# Side-chain swaps in a minibinder against Lipoprotein

The target is Lipoprotein: MKGKILLLLLLMAGCVNATPPSKLNTCAAWMETYQQFHPDDKDTSILLSDFEGELKRLDLFSVDQIENALDLPMMLTAADNSPQTKKDLMYCRGIAQDFVGVSK

The starting minibinder: GTVRVRFLIYDPDDPDDPDRIDAEIDLDTLAATVIRSNLDEPPPPAAARSDDGLAVAVRGRNKRGRVRTAAVLLSPAAIAAGSVTVERRLRSQ

A model of the two together, with the target as the first chain:
């Protein structure tokens, strides 16, 4: 009984803190594309490094998986400077909050 | 009119054989086609006008089964030149 209770608590804690790998790959790919078109935005190099670092921490870093993560419409949004571009950037910033110093 | 973009994508593990996608964009309709490539039947590129120029994106699968992507934002000067080459260097794993 005692060991089953502890195991359950550990499982619940792990599930609550997980960012899906698909979101990590998508945001890494999006940020890499965005940097190509907005080279003066230095904050995005930090954000890209955050996503790649989390993938490496999870032993999930793969250039091929990151390359596979975007479709063409998302790439065009990353190349633009529209309201949708800004929404996508803020979305990825929000996701980074889930693993950069937030769940200490 | 048209504009052409040659995308060259370098894999550090195979630097002498870059993945290549040559795209042509119709400036009136924004229809985009692949005119030459060493990828396996790449799908049509995407193009869209933006405030700063013409965005073009390509995606395809190379002969090793790996997805490769590239994009560019063409300035009015690049469009007037009629063609541009874009180089992208992948990170090593």

All structures here are predicted, and every verdict on binding is computed from them rather than measured.

## Round 1: arginine 88 to isoleucine

The binder's Arg88, on strand 7, forms salt bridges with target Glu32 and Glu67. What happens when isoleucine takes its place?

Result: The variant is a far poorer predicted binder, and the start remains the current lead. No reliable pose emerges, probably because isoleucine offers the glutamates no positive charge.

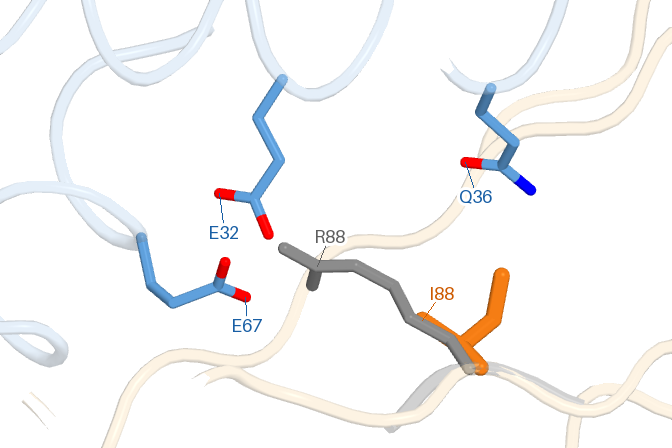
Arginine 88 to isoleucine, overlaid on the earlier pose, with the old side chain gray, the new one orange, and target Glu32, Gln36 and Glu67 blue. The close-ups each come from a single predicted structure, whose polar contacts are dashed; the text goes by what most predictions agree on, which may be fewer bonds.

## Round 2: valine 56 to isoleucine, leucine 73 to arginine

Binder Val56, on strand 5, grazes target Leu76, while binder Leu73, on strand 6, rests against target Phe37. How do isoleucine and arginine compare?

Result: The pair is predicted to improve binding and becomes the current lead. Ile56 remains peripheral, while Arg73 keeps the Phe37 contact and hydrogen-bonds to the backbone of target Ala79. Arginine's long stem and polar tip may serve both purposes, though neither swap is tested alone.

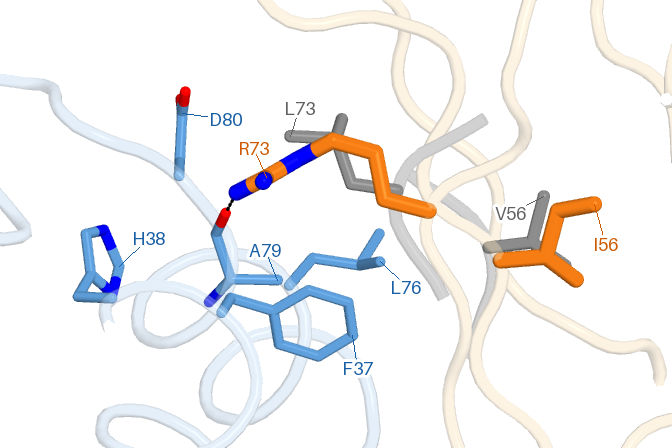
Leucine 73 to arginine and valine 56 to isoleucine, with target Phe37, Leu76 and Ala79.

## Round 3: arginine 73 to leucine, arginine 88 to tyrosine

Binder Arg73 touches target Phe37 and Ala79, and binder Arg88 pairs with target Glu32 and Glu67. What if they become leucine and tyrosine?

Result: The modelled interaction gets much weaker. Leu73 retains only Phe37, and Tyr88 lies against target Gln36 without salt bridges. Other contacts with target Asp64 and Glu67 also vanish, suggesting a disturbance across the acidic patch.

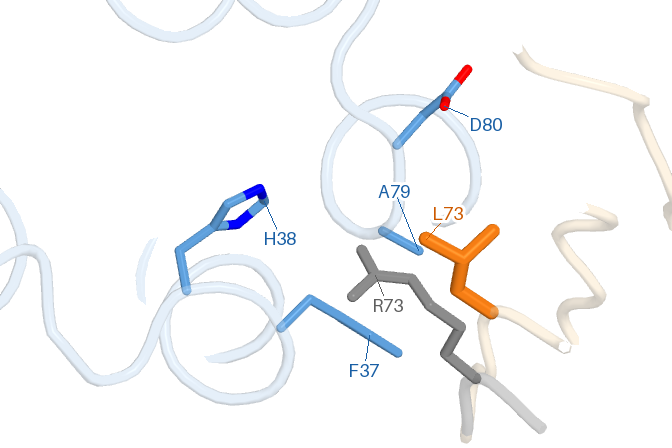
Arginine 73 to leucine, with target Phe37 and Ala79.

## Round 4: valine 67 to serine, valine 72 to tryptophan

On binder strand 6, Val67 leans on target Glu67 and Asn68, while Val72 skims target Gln36 and Phe37. What do serine and tryptophan, respectively, bring?

Result: Together they are predicted to destabilize the complex greatly. Ser67 trades packing for a hydrogen bond to Asn68, and Trp72 hardly reaches Phe37. Losing valines, which favor strands, may matter, but the effects cannot be separated.

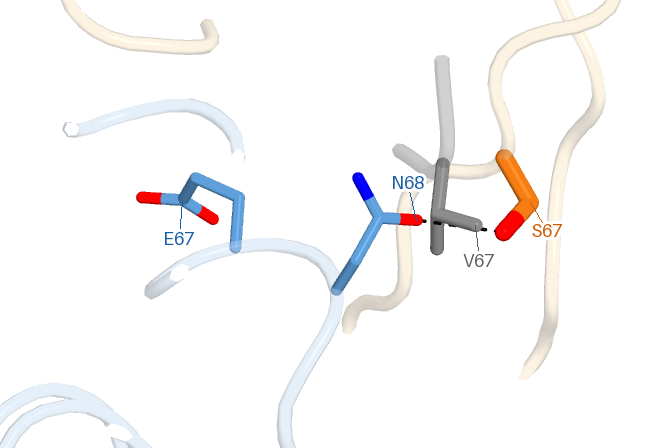
Valine 67 to serine, with target Glu67 and Asn68.

## Round 5: alanine 57 to lysine, valine 58 to leucine

On binder strand 5, Ala57 sits against target Met75 and Leu76, and Val58 brushes target Leu72 and Met75. How do lysine at 57 and leucine at 58 fare?

Result: The pair is computed to be highly unfavorable, with no dependable pose. A long, charged lysine plausibly fits this hydrophobic spot badly, although Leu58 may contribute.

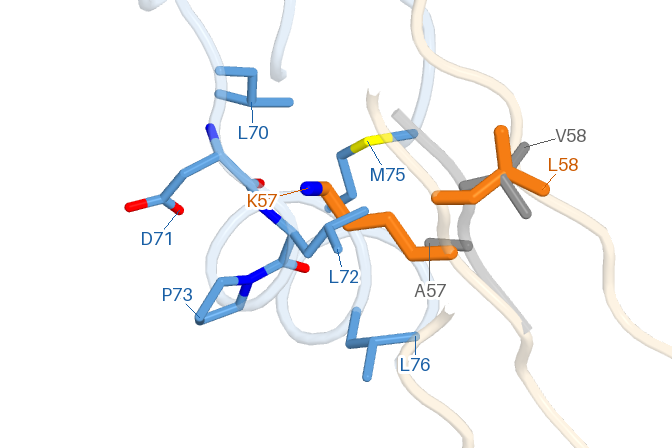
Alanine 57 to lysine and valine 58 to leucine, overlaid on the earlier pose, with target Leu72, Met75 and Leu76.

## Round 6: alanine 70 to isoleucine

Binder Ala70, on strand 6, only just reaches target Met75. What does a larger hydrophobic side chain do here?

Result: It is predicted to impair binding severely. Ile70 makes the same marginal contact, so the contacts do not explain the loss.

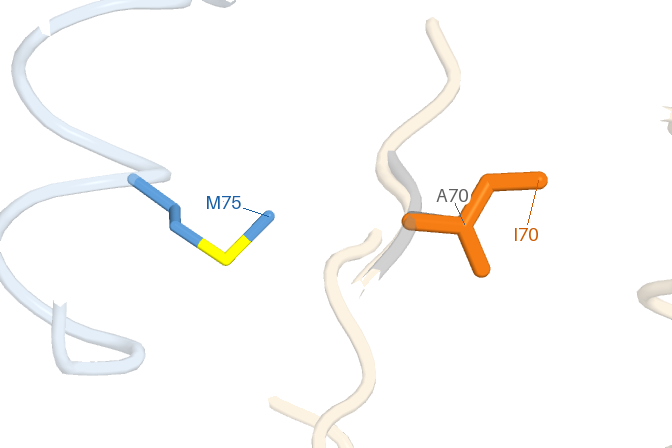
Alanine 70 to isoleucine, with target Met75.

## Round 7: arginine 88 to tyrosine

Binder Arg88 bridges target Glu32 and Glu67. What does tyrosine do when the binder's Arg73 stays in place?

Result: This is a far poorer predicted binder, with no trustworthy pose. Isoleucine and tyrosine both fall short here, suggesting that bulk cannot replace charge.

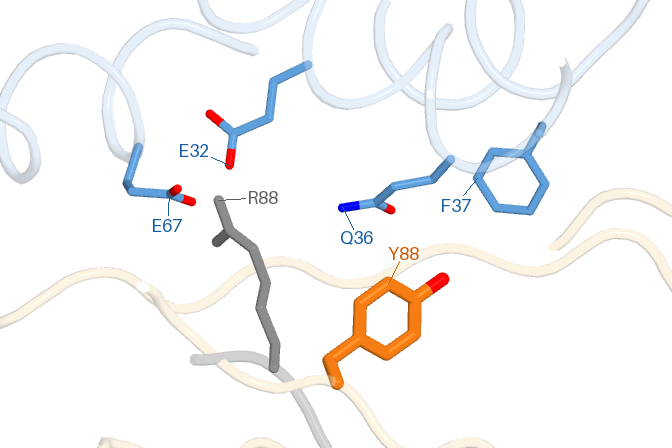
Arginine 88 to tyrosine, with target Glu32, Gln36 and Glu67.

## Round 8: alanine 55 to valine

Binder Ala55, on strand 5, lightly touches target Leu76 and Ala79. What follows from enlarging it to valine?

Result: The swap is predicted to stabilize the complex and joins the current lead. Val55 nestles among target Phe37, Leu76 and Ala79, probably filling a hydrophobic gap. That apparently outweighs binder Ala57 losing target Leu76 and binder Arg59 losing a hydrogen bond to target Asn68.

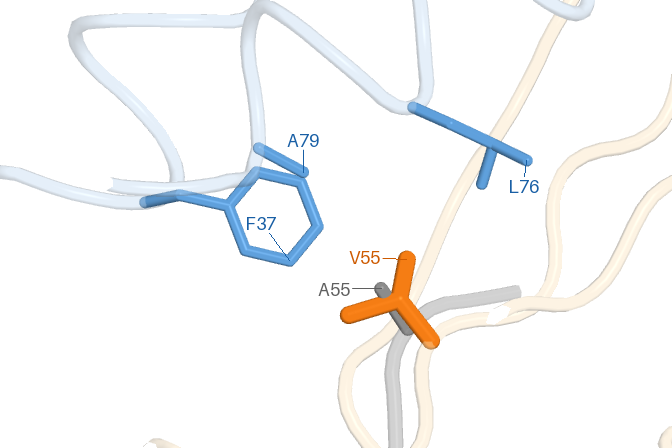
Alanine 55 to valine, with target Phe37, Leu76 and Ala79.

## Round 9: arginine 68 to histidine, valine 72 to leucine

On binder strand 6, Arg68 forms a salt bridge with target Asp64, and Val72 grazes target Gln36 and Phe37. How do histidine and leucine serve in their places?

Result: The modelled interaction gets far weaker. His68 merely brushes target Glu67, as the new leucine does Phe37. Binder Gln93 gains a hydrogen bond to the backbone of target Val63, but binder Val67 and Leu90 come away from Glu67. Shorter, mostly neutral histidine loses the salt bridge, a likely contributor.

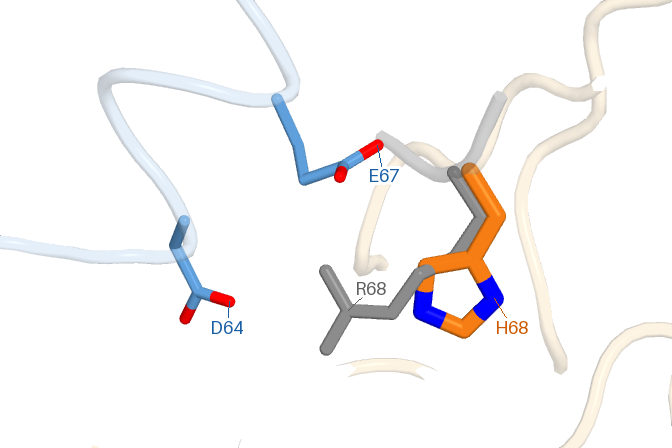
Arginine 68 to histidine, with target Asp64 and Glu67.

## Round 10: alanine 57 to tryptophan

Binder Ala57 now rests on target Met75. What happens with tryptophan's broad ring there?

Result: The swap is computed to be strongly unfavorable. Trp57 contacts target Asp71, Leu72 and Met75, but binder Ala46 loses target Leu76, and binder Arg59 leaves Leu72 and shifts its bonding to target Asn68. Binder Asp51 also nears the like-charged target Asp80. The ring seems to force its neighbors out of position.

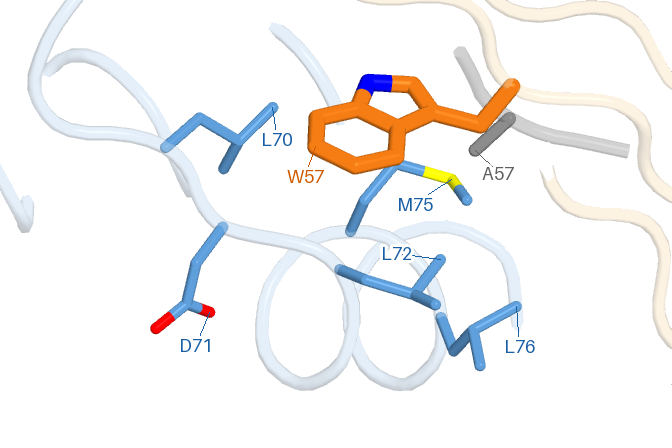
Alanine 57 to tryptophan, with target Asp71, Leu72 and Met75.

## Round 11: alanine 46 to glutamine

Binder Ala46, on strand 4, lies against target Leu72 and Leu76. How does a longer, polar glutamine compare?

Result: Predicted binding is about the same, and the current lead stays. Gln46 touches target Leu72 and Pro73 while binder Ala57 regains Leu76, perhaps an even exchange.

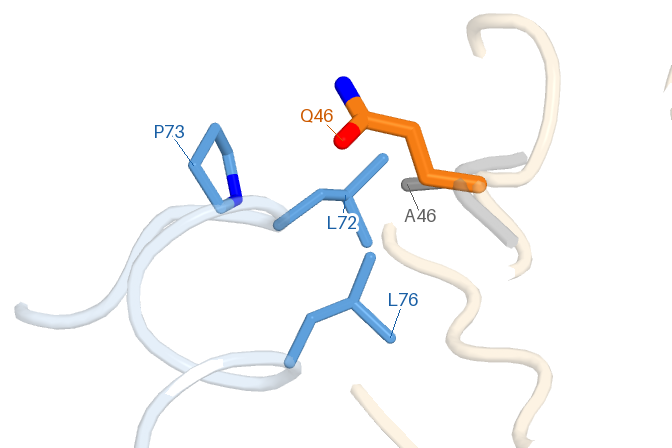
Alanine 46 to glutamine, with target Leu72, Pro73 and Leu76.

## Round 12: proline 45 to phenylalanine, arginine 68 to asparagine

Pro45, in a binder loop, skims target Leu72, and binder Arg68 pairs with target Asp64. What if they become phenylalanine and asparagine?

Result: The variant is a poorer predicted binder. Phe45 stays marginal, Asn68 finds no lasting partner, and binder Arg66 also lets go of Asp64. New contacts elsewhere with target Leu72 and Asp80 apparently cannot compensate.

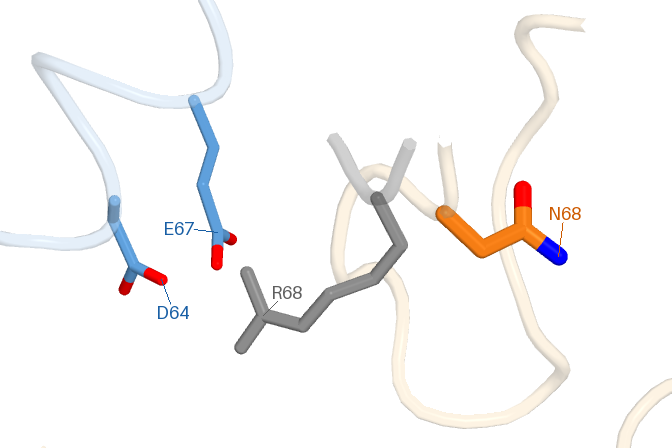
Arginine 68 to asparagine, with target Asp64 and Glu67.

## Round 13: alanine 46 to arginine, serine 83 to glutamate

Binder Ala46 meets target Leu72 and Leu76, whereas binder Ser83, on strand 7, has no consistent partner. What comes of placing arginine at 46 and glutamate at 83?

Result: The modelled interaction is essentially unchanged, and neither swap is kept. Arg46 holds the same leucines, presumably through its hydrocarbon stem, and Glu83 stays unengaged.

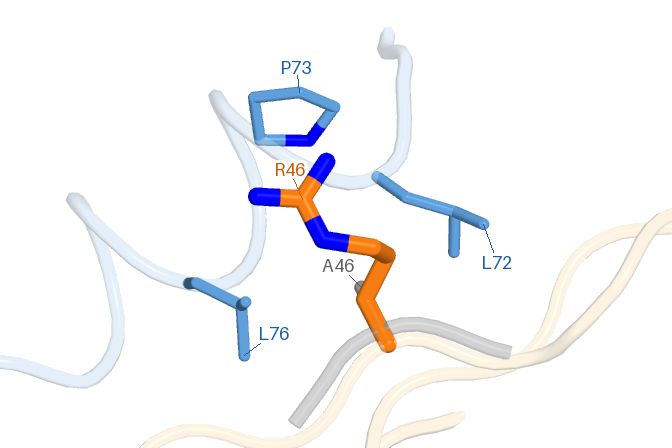
Alanine 46 to arginine, with target Leu72 and Leu76.

## Round 14: arginine 73 to valine, arginine 91 to leucine

Binder Arg73 engages target Phe37 and Ala79, and Arg91, in a binder loop, forms a salt bridge with target Glu52. How do valine and leucine do instead?

Result: They are predicted to impair binding greatly. Val73 keeps only Phe37, and Leu91 settles against target Glu32. Binder Val55 loses Phe37 and Ala79, and binder Ala71 loses its backbone hydrogen bond to target Gln36. Removing either arginine's polar tip could be responsible.

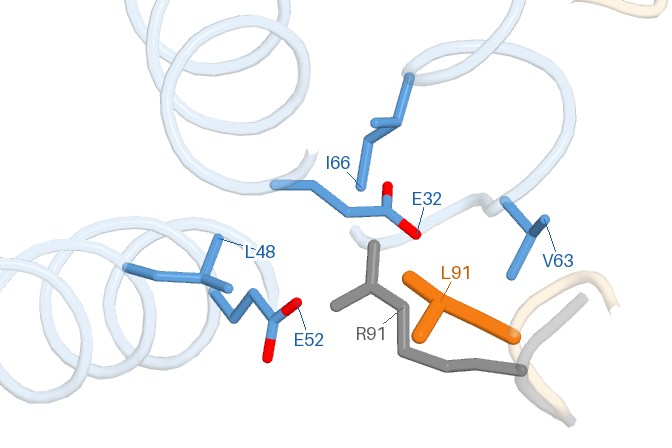
Arginine 91 to leucine, with target Glu32 and Glu52.

## Round 15: alanine 57 to tyrosine, arginine 91 to valine

Binder Ala57 touches target Met75, and binder Arg91 pairs with target Glu52. What should we expect from tyrosine at 57 and valine at 91?

Result: The pair is predicted to destabilize the complex severely, and no convincing pose appears. Crowding at 57 would fit the lysine and tryptophan variants, though the missing charge at 91 may also count.

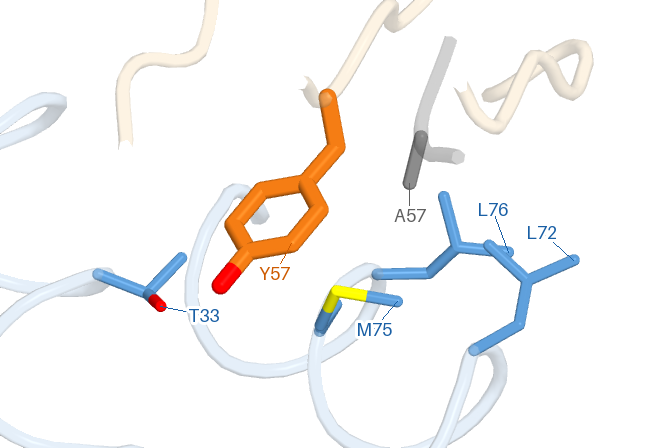
Alanine 57 to tyrosine, with target Leu72, Met75 and Leu76.

## Round 16: valine 55 to glycine, threonine 69 to serine

Binder Val55 contacts target Phe37, Leu76 and Ala79. Binder Thr69, on strand 6, rests on target Met75 and hydrogen-bonds to target Glu67 through backbone and side chain. What does trimming them to glycine and serine do?

Result: The modelled interaction gets much weaker. Gly55 scarcely reaches Leu76, and Ser69 keeps Met75 but no longer bonds to Glu67. Binder Ala71 also loses its bond to target Gln36. Both swaps remove branching, which may loosen the strands.

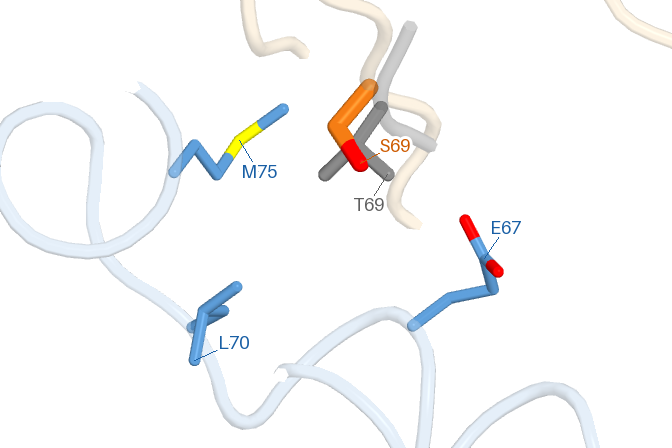
Threonine 69 to serine, with target Glu67 and Met75.

## Round 17: threonine 69 to tyrosine

Binder Thr69 links to target Glu67 and Met75. What if its hydroxyl sits farther out, on a tyrosine ring?

Result: The swap is computed to be very unfavorable. Tyr69 hydrogen-bonds to target Thr33 and lies against Glu67 and Met75, but the bonds to Glu67 disappear, as does binder Ala71's bond to target Gln36. The ring probably disturbs the strand's close fit.

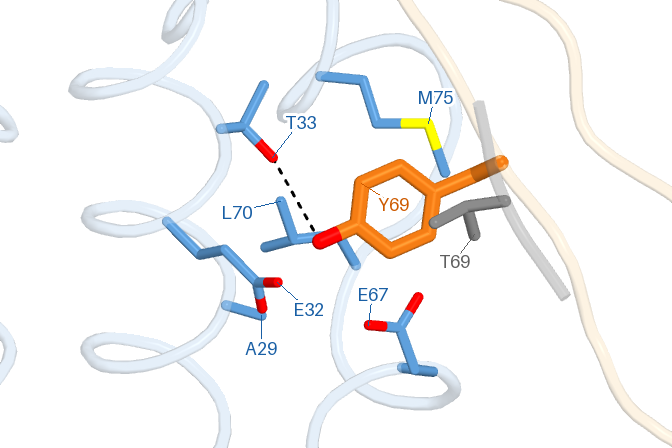
Threonine 69 to tyrosine, with target Thr33, Glu67 and Met75.

## Round 18: valine 58 to methionine

Binder Val58 makes glancing contact with target Leu72 and Met75. How does flexible methionine compare?

Result: It gives a poorer predicted binder. Met58 remains peripheral, binder Arg59 and Arg73 gain hydrogen bonds, and binder Leu90 leaves target Glu67. These mixed changes offer no clear explanation.

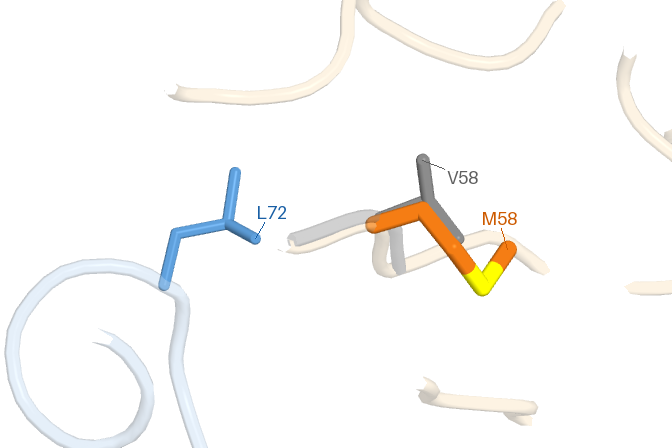
Valine 58 to methionine, with target Leu72.

## What this target wants from a binder

The best of the series comes from round 8 and is a far better predicted binder than the start. It carries alanine 55 to valine, valine 56 to isoleucine and leucine 73 to arginine.

Its sequence: GTVRVRFLIYDPDDPDDPDRIDAEIDLDTLAATVIRSNLDEPPPPAAARSDDGLVIAVRGRNKRGRVRTAAVRLSPAAIAAGSVTVERRLRSQ

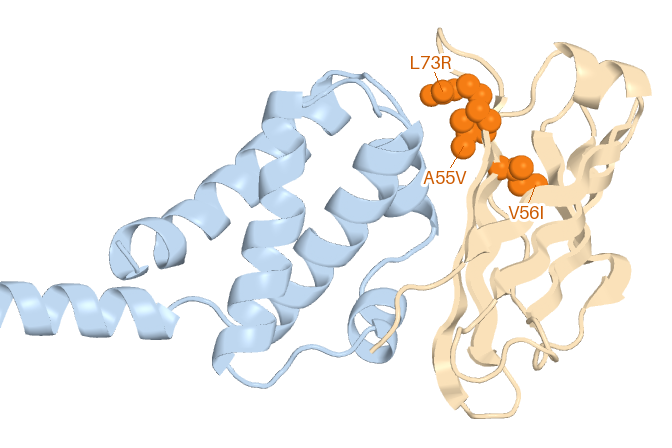
The whole final complex, with the target pale blue, the binder pale orange and side chains that differ from the start as orange spheres.

The predictions favor arginines facing the target's acidic residues. The clearest case is binder Arg88, against target Glu32 and Glu67. Binder Arg68 against target Asp64 and binder Arg91 against target Glu52 fit the pattern, though they change only in paired swaps.

Against the target's hydrophobic Phe37, Met75, Leu76 and Ala79, the predictions favor closely matched sizes on the binder: valine at 55, a small alanine at 57, and threonine at 69, which also bonds to target Glu67. Arginine at 73 appears to combine packing with a hydrogen bond to the target's backbone. Binder Arg59, Arg66 and Ala71 also support the modelled interface but are never varied, while position 46 tolerates longer side chains.

The predictions argue against removing those positive charges, adding bulk at binder positions 57, 69 or 70, and replacing the strand valines at 58, 67 and 72, although the last two are tested only in pairs. Even a residue that hardly meets the target can be costly to change in these models.